Side-chain changes in a nanobody designed against RusA

The starting design is a 119-residue nanobody (VHH) modelled against the crossover junction endodeoxyribonuclease RusA from Alphaproteobacteria. All three CDRs and a little framework sit across a patch formed by the target's N-terminal strand, a helix and a loop near the C-terminus.

Target sequence: MIQLPWPSSELSGHQSGRWRHKAPIVAKHRAWAKAAAMAAGASEFRGAGDIRVIVTFYPPNRRGDRVNFPNRMKPYFDGIADALKVNDSRFLPSYHFAEPVAGGKVVVVIG

Starting design: QLQLQESGPGLVKPSETLSLTCTVSGGSVSSGAYFWGWIRQPPGKGLEWIGHIFFSEYTNYEPSLENRVTISVDTSKNQFSLKLSSVTAADTAVYYCARDLHGNTADHRGQGTLVTVSS

Predicted starting complex, target first:
């Protein structure tokens, strides 16, 4: 079980700023996700084929469009892939939407 | 064994800053990917989430408190802290520090410390 901060709205899929503004945010989320995956006991993933990745969103409040939440996940997937030493093209994600919690979070379960 | 202990003044004057420290033993504030945070319980009321910090750097605060609250980490002392500025009687509560604090849920919590705001 990997617990991560609610991802920045600046990670949304459409370009809303310059790459230099987004690059530190992207790098930070990727580093967080790698560290959190390793702390949860992630190690090199053996085998071939798809890797199931179950994502549950706990938003900080009732605002925002749930359909857009997955758009913020790419840096987190990249960081988890770094920890597992795989390409994120192997990830088969499923997305779930839970009730809000103060501060927000994303929970990721592999397999 | 992970243990959390709150410390700081139990009495604060109105308009001043409430300042508390949580000392962590049996674990590290800077190792692993944990959320370290603060909750409080005003007299006769339920728990109120104040905020948390992830990885010593990324903070989230209760929106109604955001302009008055700072949570920070001192890795050299294995501590994290709460500062709440411009306090009033409404800030009187038992304050708890916690690990993996999301809303009012945590996996480890301190015993709490009463802070009274009074002239």
């Amino acid at each position: 079980m990997i617990q991560l901060p609610w991802p920045s709205s600046e990670l949304s899929g459409h370009q809303s700023g310059r790459w230099r503004h987004k690059a530190p945010i992207v790098a930070k989320h990727r580093a967080w996700a790698k560290a959190a995956a390793m702390a949860a006991g992630a190690s090199e993933f053996r085998g071939a084929g798809d890797i199931r990745v179950i994502v549950t969103f706990y938003p900080p409040n009732r605002r925002g469009d749930r359909v857009n939440f997955p758009n913020r996940m790419k840096p987190y997937f990249d960081g988890i892939a770094d920890a597992l030493k795989v390409n994120d093209s192997r990830f088969l994600p499923s997305y779930h939407f839970a009730e809000p919690v103060a501060g927000g979070k994303v929970v990721v379960v592999i397999g | 064994q992970l243990q959390l202990q709150e410390s700081g003044p139990g009495l604060v004057k109105p308009s001043e800053t409430l300042s508390l420290t949580c000392t962590v033993s049996g674990g590290s504030v800077s190792s692993g990917a944990y959320f370290w945070g603060w909750i409080r319980q005003p007299p006769g009321k339920g728990l109120e989430w104040i905020g948390h910090i992830f990885f010593s750097e990324y903070t989230n605060y209760e929106p109604s408190l955001e302009n008055r609250v700072t949570i920070s980490v001192d890795t050299s002392k294995n501590q994290f802290s709460l500062k709440l500025s411009s306090v009033t009687a409404a800030d009187t509560a038992v304050y708890y520090c916690a690990r993996d604090l999301h809303g009012n849920t945590a996996d480890h919590r301190g015993q709490g410390t009463l802070v009274t705001v009074s002239s």

Numbering runs sequentially along each chain, without an antibody scheme. In CDR1, Phe35 lies over the target's Gln3, Leu4 and Pro5, while Ala33 meets target Ala36. In CDR2, Phe54 and Tyr58 each touch target Pro5 and Trp32, and Phe55 rests on target Trp32 and Ala35. Binder Glu57 forms a salt bridge with target Lys28 and a hydrogen bond to target Trp32. The binder's Trp49, His52, His102 and Gly103 cover the C-terminal loop and the adjoining strand.

Nothing here was measured in a lab: the structures and the effects of each change are all computed predictions. Each variant is made from, and compared with, the best design so far, which I call the reference.

His52Leu, in CDR2, leaves predicted binding essentially unchanged. The histidine rests against target Gly103, whereas leucine finds no consistent partner. Binder Asn60 gains a hydrogen bond to the backbone of that same glycine, so either the histidine contact matters little or the new bond makes up for it. The reference keeps His52.

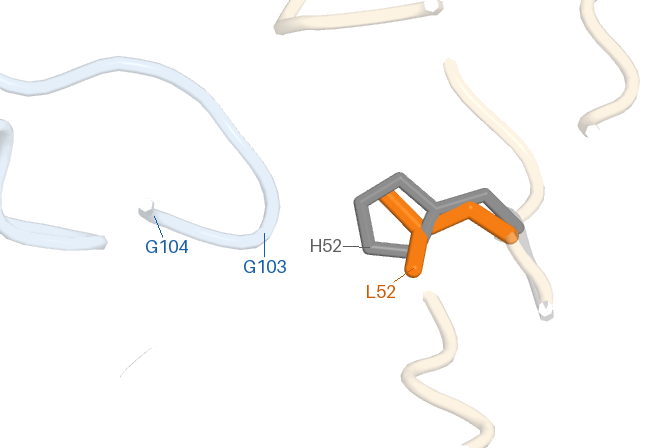
His52Leu beside target Gly103 and Gly104, with the old side chain in gray, the new one in orange and target residues in blue. The close-ups each come from a single predicted structure, whose polar contacts are dashed; some don't hold up in repeat predictions, and the text doesn't count them.

With Gly103Ile, in CDR3, predicted binding is reduced. The binder's glycine makes a backbone-to-backbone hydrogen bond with target Ala102. Isoleucine loses it and makes no lasting contact of its own, although binder His102 picks up target Val101. A branched side chain probably hinders the close approach that backbone pairing needs.

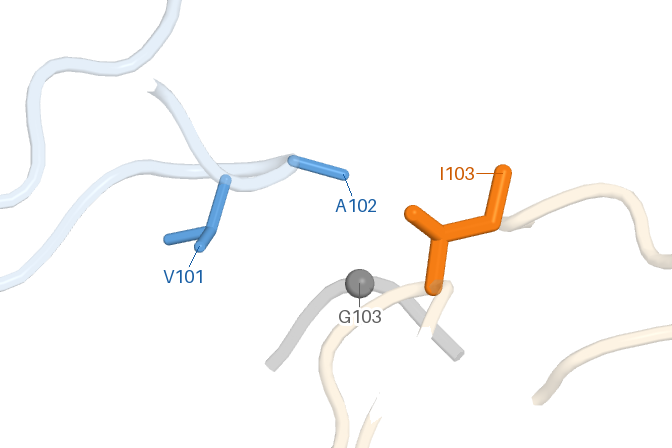
Binder Gly103Ile with target Val101 and Ala102.

Phe35Tyr, in CDR1, reduces predicted binding. Phenylalanine packs against target Gln3, Leu4 and Pro5; tyrosine keeps only the Gln3 packing and hydrogen bonds to the Leu4 backbone. Binder Ala33, Tyr58 and Asn60 gain hydrogen bonds too, but Trp49 and Phe54 lose some packing and binder Gly103 loses its backbone bond. The hydroxyl seems to shift the whole fit, and the new polar contacts apparently cannot repay that.

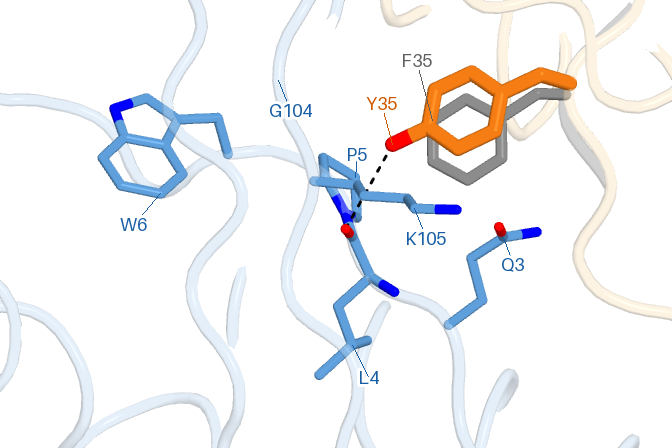
Phe35Tyr with target Gln3, Leu4, Pro5, Trp6, Gly104 and Lys105.

After Gly32Asn, in CDR1, predicted binding is about the same. Glycine only grazes Ala39 on the target helix, and asparagine settles on nothing. Binder Tyr58 gains a hydrogen bond to the backbone of target Trp6, with no evident benefit. The change is not kept.

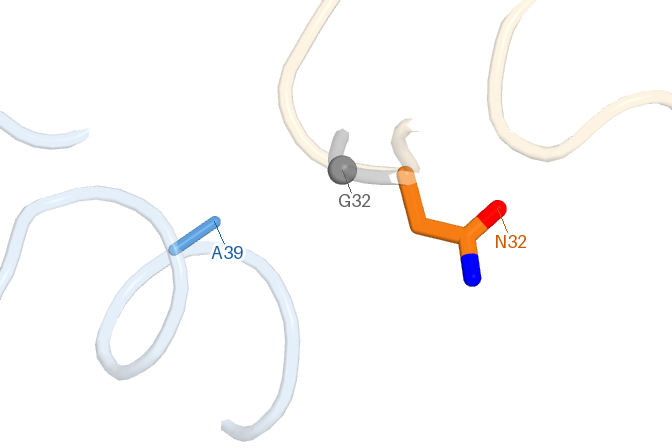
Gly32Asn with target Ala39.

Tyr58Pro, in CDR2, gives reduced predicted binding. The tyrosine lies against target Pro5 and Trp32, and proline holds on to neither. The hydrogen bond from neighbouring binder Glu57 to target Trp32 also disappears. Lost hydrophobic cover is the likely cost, and proline's constrained backbone may disturb its neighbour as well.

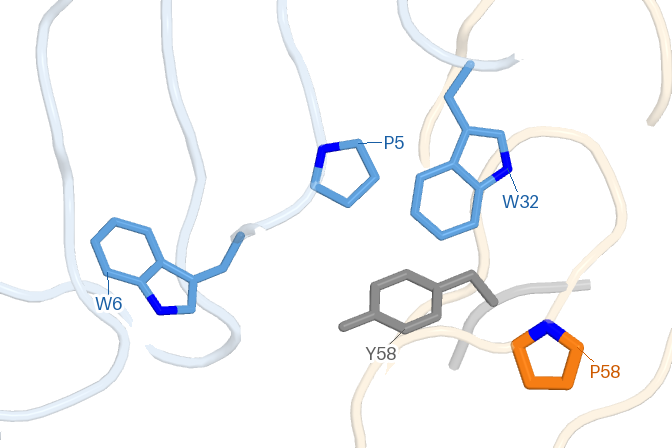
Tyr58Pro with target Pro5, Trp6 and Trp32.

Phe35Trp, in CDR1, greatly reduces predicted binding. The variant cannot be placed reliably on the target, so there are no new contacts to interpret. A reasonable guess is that the indole is too large for the spot phenylalanine occupies over target Gln3, Leu4 and Pro5.

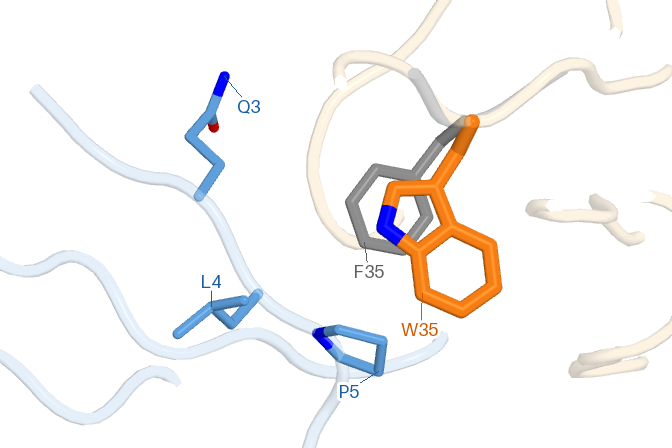
Phe35Trp laid onto the reference pose, with target Gln3, Leu4 and Pro5.

For His102Gln, in CDR3, predicted binding is sharply reduced. Histidine leans on target Lys105, while the glutamine variant has no dependable docked arrangement. A flat ring may lie against lysine's hydrocarbon stem better than a flexible amide does, but that contact alone does not explain so large a loss.

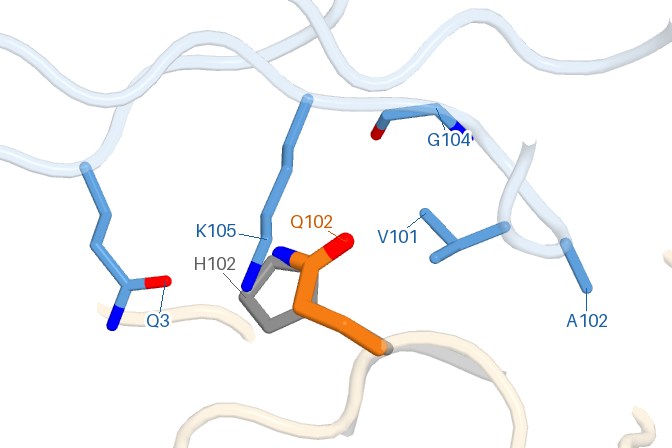
His102Gln with target Gln3, Val101, Ala102, Gly104 and Lys105.

Phe55Leu, in CDR2, improves predicted binding, and this variant becomes the reference. Leucine touches the same helix residues as phenylalanine, target Trp32 and Ala35. The differences lie elsewhere: binder Ala33 trades target Ala36 for Ala39, and binder Asn60 gains a hydrogen bond to the backbone of target Gly103. The smaller hydrophobic side chain may let the nanobody settle more comfortably. The Asn60 bond is unlikely to be the whole story, since it also appears with His52Leu and Phe35Tyr.

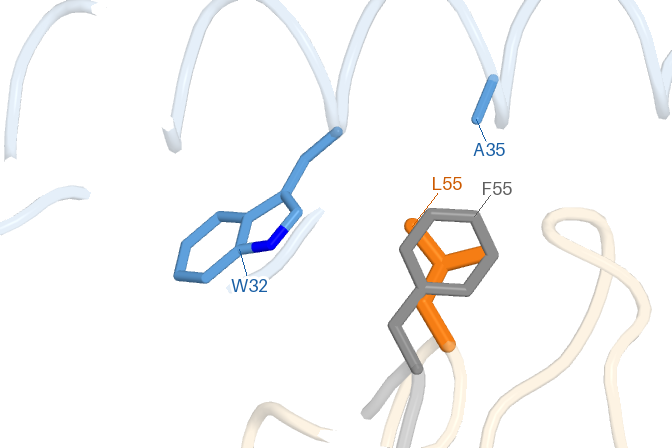
Phe55Leu with target Trp32 and Ala35.

Phe35Trp, now on the Leu55 background, again reduces predicted binding by a wide margin. Phenylalanine's packing on target Gln3, Leu4 and Pro5 gives way to a complex too uncertain to read. Together with the tyrosine result, this suggests a site with little room for anything beyond a plain phenyl ring.

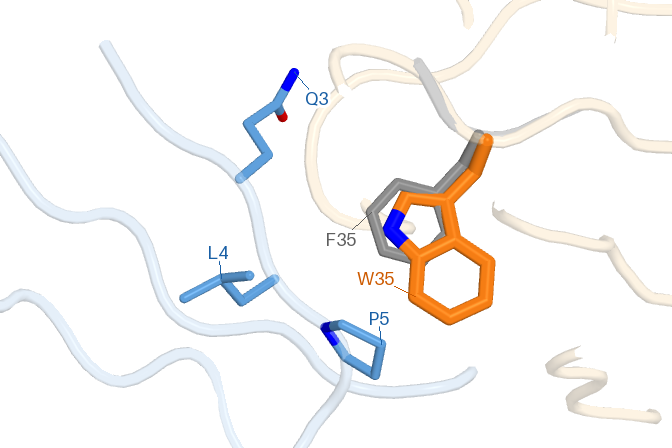
Phe35Trp laid onto the pose of the Leu55 reference, with target Gln3, Leu4 and Pro5.

With Gly32Lys, in CDR1, predicted binding is reduced. In this reference the glycine lightly brushes target Ala35, Ala36 and Ala39. Lysine only skims Ala39, and binder Ala33 loses its packing on that residue. This alanine-rich helix face offers a charge no obvious partner, and the long side chain may simply get in the way.

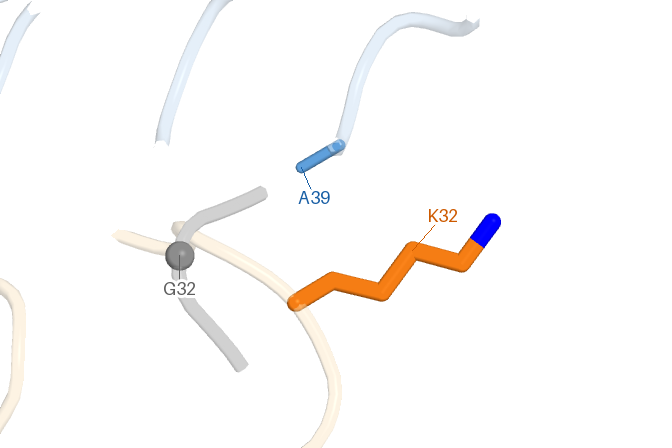
Gly32Lys with target Ala39, the reference binder laid onto the variant's pose.

Asn60Arg, in CDR2, brings a large reduction in predicted binding. Asparagine sits against target Gly103 and hydrogen bonds to its backbone. Arginine still touches that glycine and reaches target Pro60, but the bond is gone. Binder His52 gains contact with target Gly103, and binder Tyr58 bonds to the target Trp6 backbone, without rescuing the variant. The likely problem is a bulky, charged group where a short neutral amide fits.

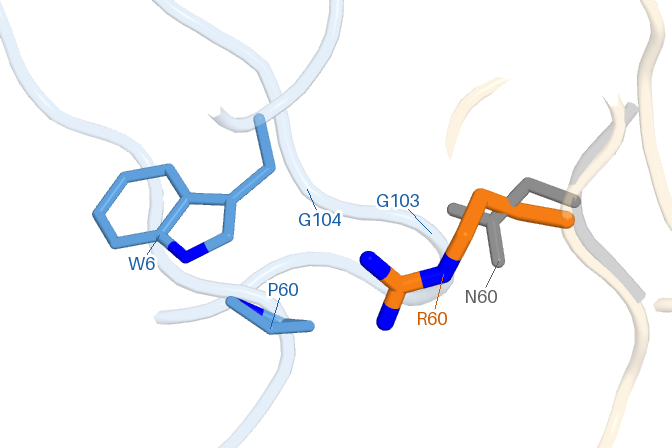
Binder Asn60Arg with target Trp6, Pro60, Gly103 and Gly104.

Gly103Phe, in CDR3, leaves predicted binding greatly reduced. The reference pairs this glycine's backbone with target Ala102, whereas the variant has no trustworthy placement. Isoleucine and phenylalanine have different shapes and both do harm, which suggests there is no space for bulk here.

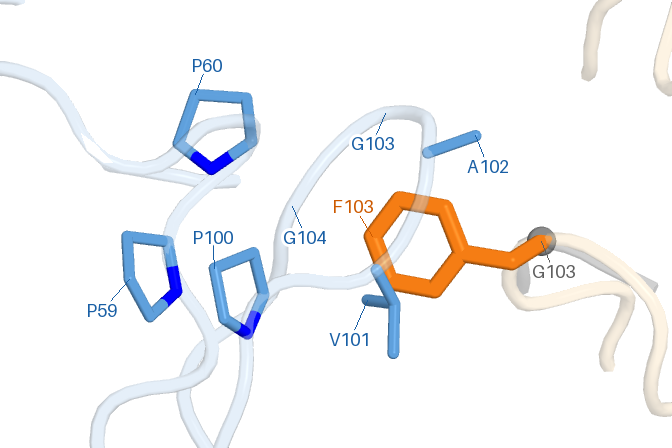
Binder Gly103Phe laid onto the reference pose, with target Pro59, Pro60 and Pro100 through Gly104.

After Phe54Leu, in CDR2, predicted binding is strongly reduced. Phenylalanine spans target Pro5 and Trp32, while leucine touches Leu4 and Pro5 and gives up the tryptophan. Binder Phe35 comes off target Leu4 and Pro5 and meets Lys105, and binder Trp49 loses target Gly103. New contacts from binder Ala33 to target Gln3 and binder Leu55 to target Pro5 do not compensate. The ring appears to hold the surrounding interface in register, so the same substitution that helps at position 55 is costly one residue away.

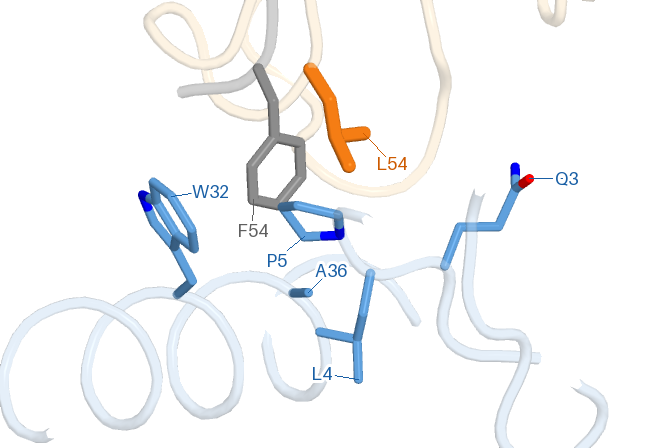
Phe54Leu with target Gln3, Leu4, Pro5, Trp32 and Ala36.

His102Tyr, in CDR3, reduces predicted binding. In the current reference, histidine hydrogen bonds to target Gln3 as well as resting on Lys105. Tyrosine keeps both interactions and adds target Val101, so the contacts do not explain the loss.

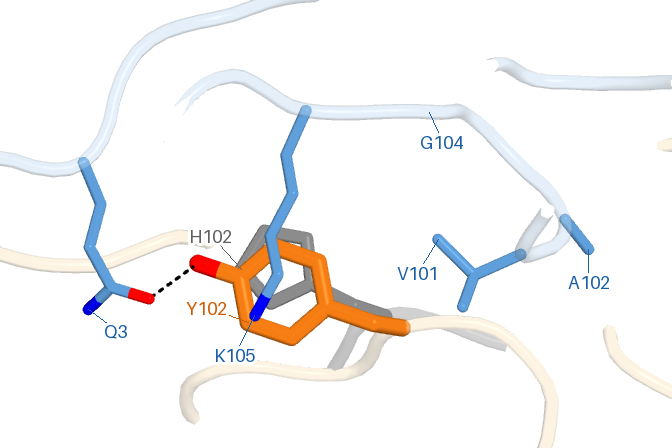
His102Tyr with target Gln3, Val101, Ala102, Gly104 and Lys105.

With Tyr58Leu, in CDR2, predicted binding is effectively unchanged. Leucine covers target Pro5 and Trp32 as tyrosine does, and binder His52 gains contact with target Gly103. Set beside the proline result, this suggests that the position needs hydrophobic reach more than an aromatic ring or a hydroxyl. Tyr58 stays in the reference.

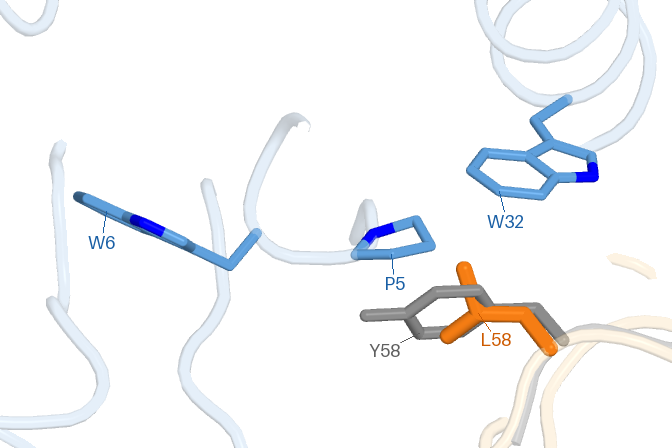
Tyr58Leu with target Pro5, Trp6 and Trp32.

Gly32Ala, in CDR1, gives improved predicted binding and joins Leu55 in the new reference. Where glycine merely brushes the helix, alanine packs against target Ala35. Binder Leu55 gives up its own contact with that residue, and binder His52 gains one with target Gly103. A methyl group seems well matched to this small nonpolar surface, where polar asparagine brings nothing and long, charged lysine does harm.

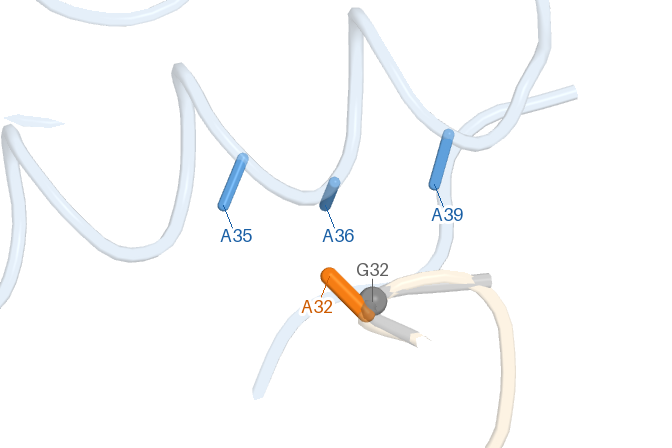
Gly32Ala with target Ala35, Ala36 and Ala39.

For His102Ile, in CDR3, predicted binding is reduced. Isoleucine keeps histidine's contact with target Lys105 and adds Val101, but binder Ala33 loses its packing on target Ala39, as does binder Asn60 on target Gly103. The branched side chain may gain local contact at the expense of the wider fit. As with tyrosine, reaching target Val101 brings no net benefit.

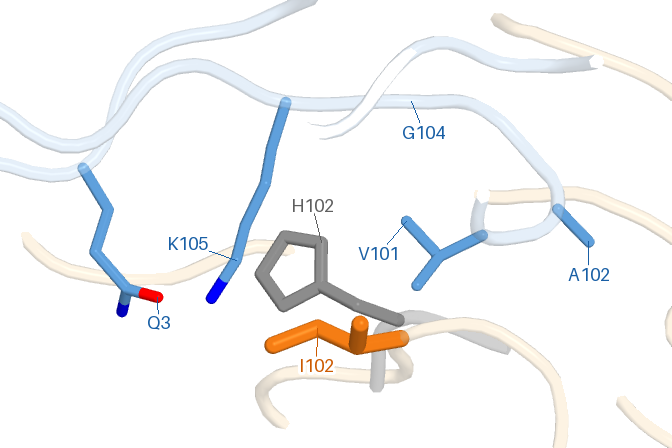
His102Ile with target Gln3, Val101, Ala102, Gly104 and Lys105.

The best design overall carries Gly32Ala and Phe55Leu. Its predicted binding is greatly improved over the start, and its interface is modelled with confidence. In that complex, binder Asp100 hydrogen bonds to target Gln3, and binder Glu57 keeps its bond to target Trp32 but no longer shows the salt bridge to Lys28.

Final design: QLQLQESGPGLVKPSETLSLTCTVSGGSVSSAAYFWGWIRQPPGKGLEWIGHIFLSEYTNYEPSLENRVTISVDTSKNQFSLKLSSVTAADTAVYYCARDLHGNTADHRGQGTLVTVSS

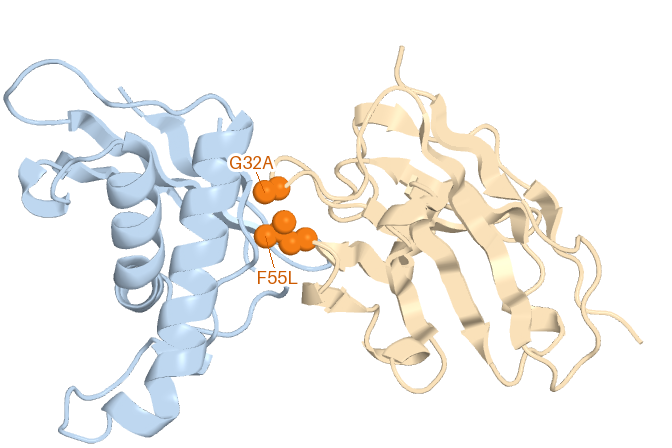
The whole final complex, with the target in pale blue, the binder in pale orange and the side chains changed by Gly32Ala and Phe55Leu as orange spheres.

For this target, the predictions favor a closely fitted hydrophobic centre over its Pro5 and Trp32. That means phenylalanine at binder positions 35 and 54, plus a side chain at 58 that reaches both target residues, either tyrosine or leucine. Along the target helix they favor modest nonpolar groups: alanine at binder position 32 and leucine at 55. Around the target's C-terminal loop they favor backbone hydrogen bonds made by binder Asn60 and Gly103, with binder His102 against target Lys105, where it outperforms glutamine, tyrosine and isoleucine.

The binder changes to avoid, on the same predictions, are a larger ring at 35, leucine at 54, proline at 58, long positive side chains at 32 or 60, and bulk at 103. Extra contacts alone are a poor guide here, and the predicted gains come from small adjustments of size against the helix that leave the central packing and backbone bonds intact.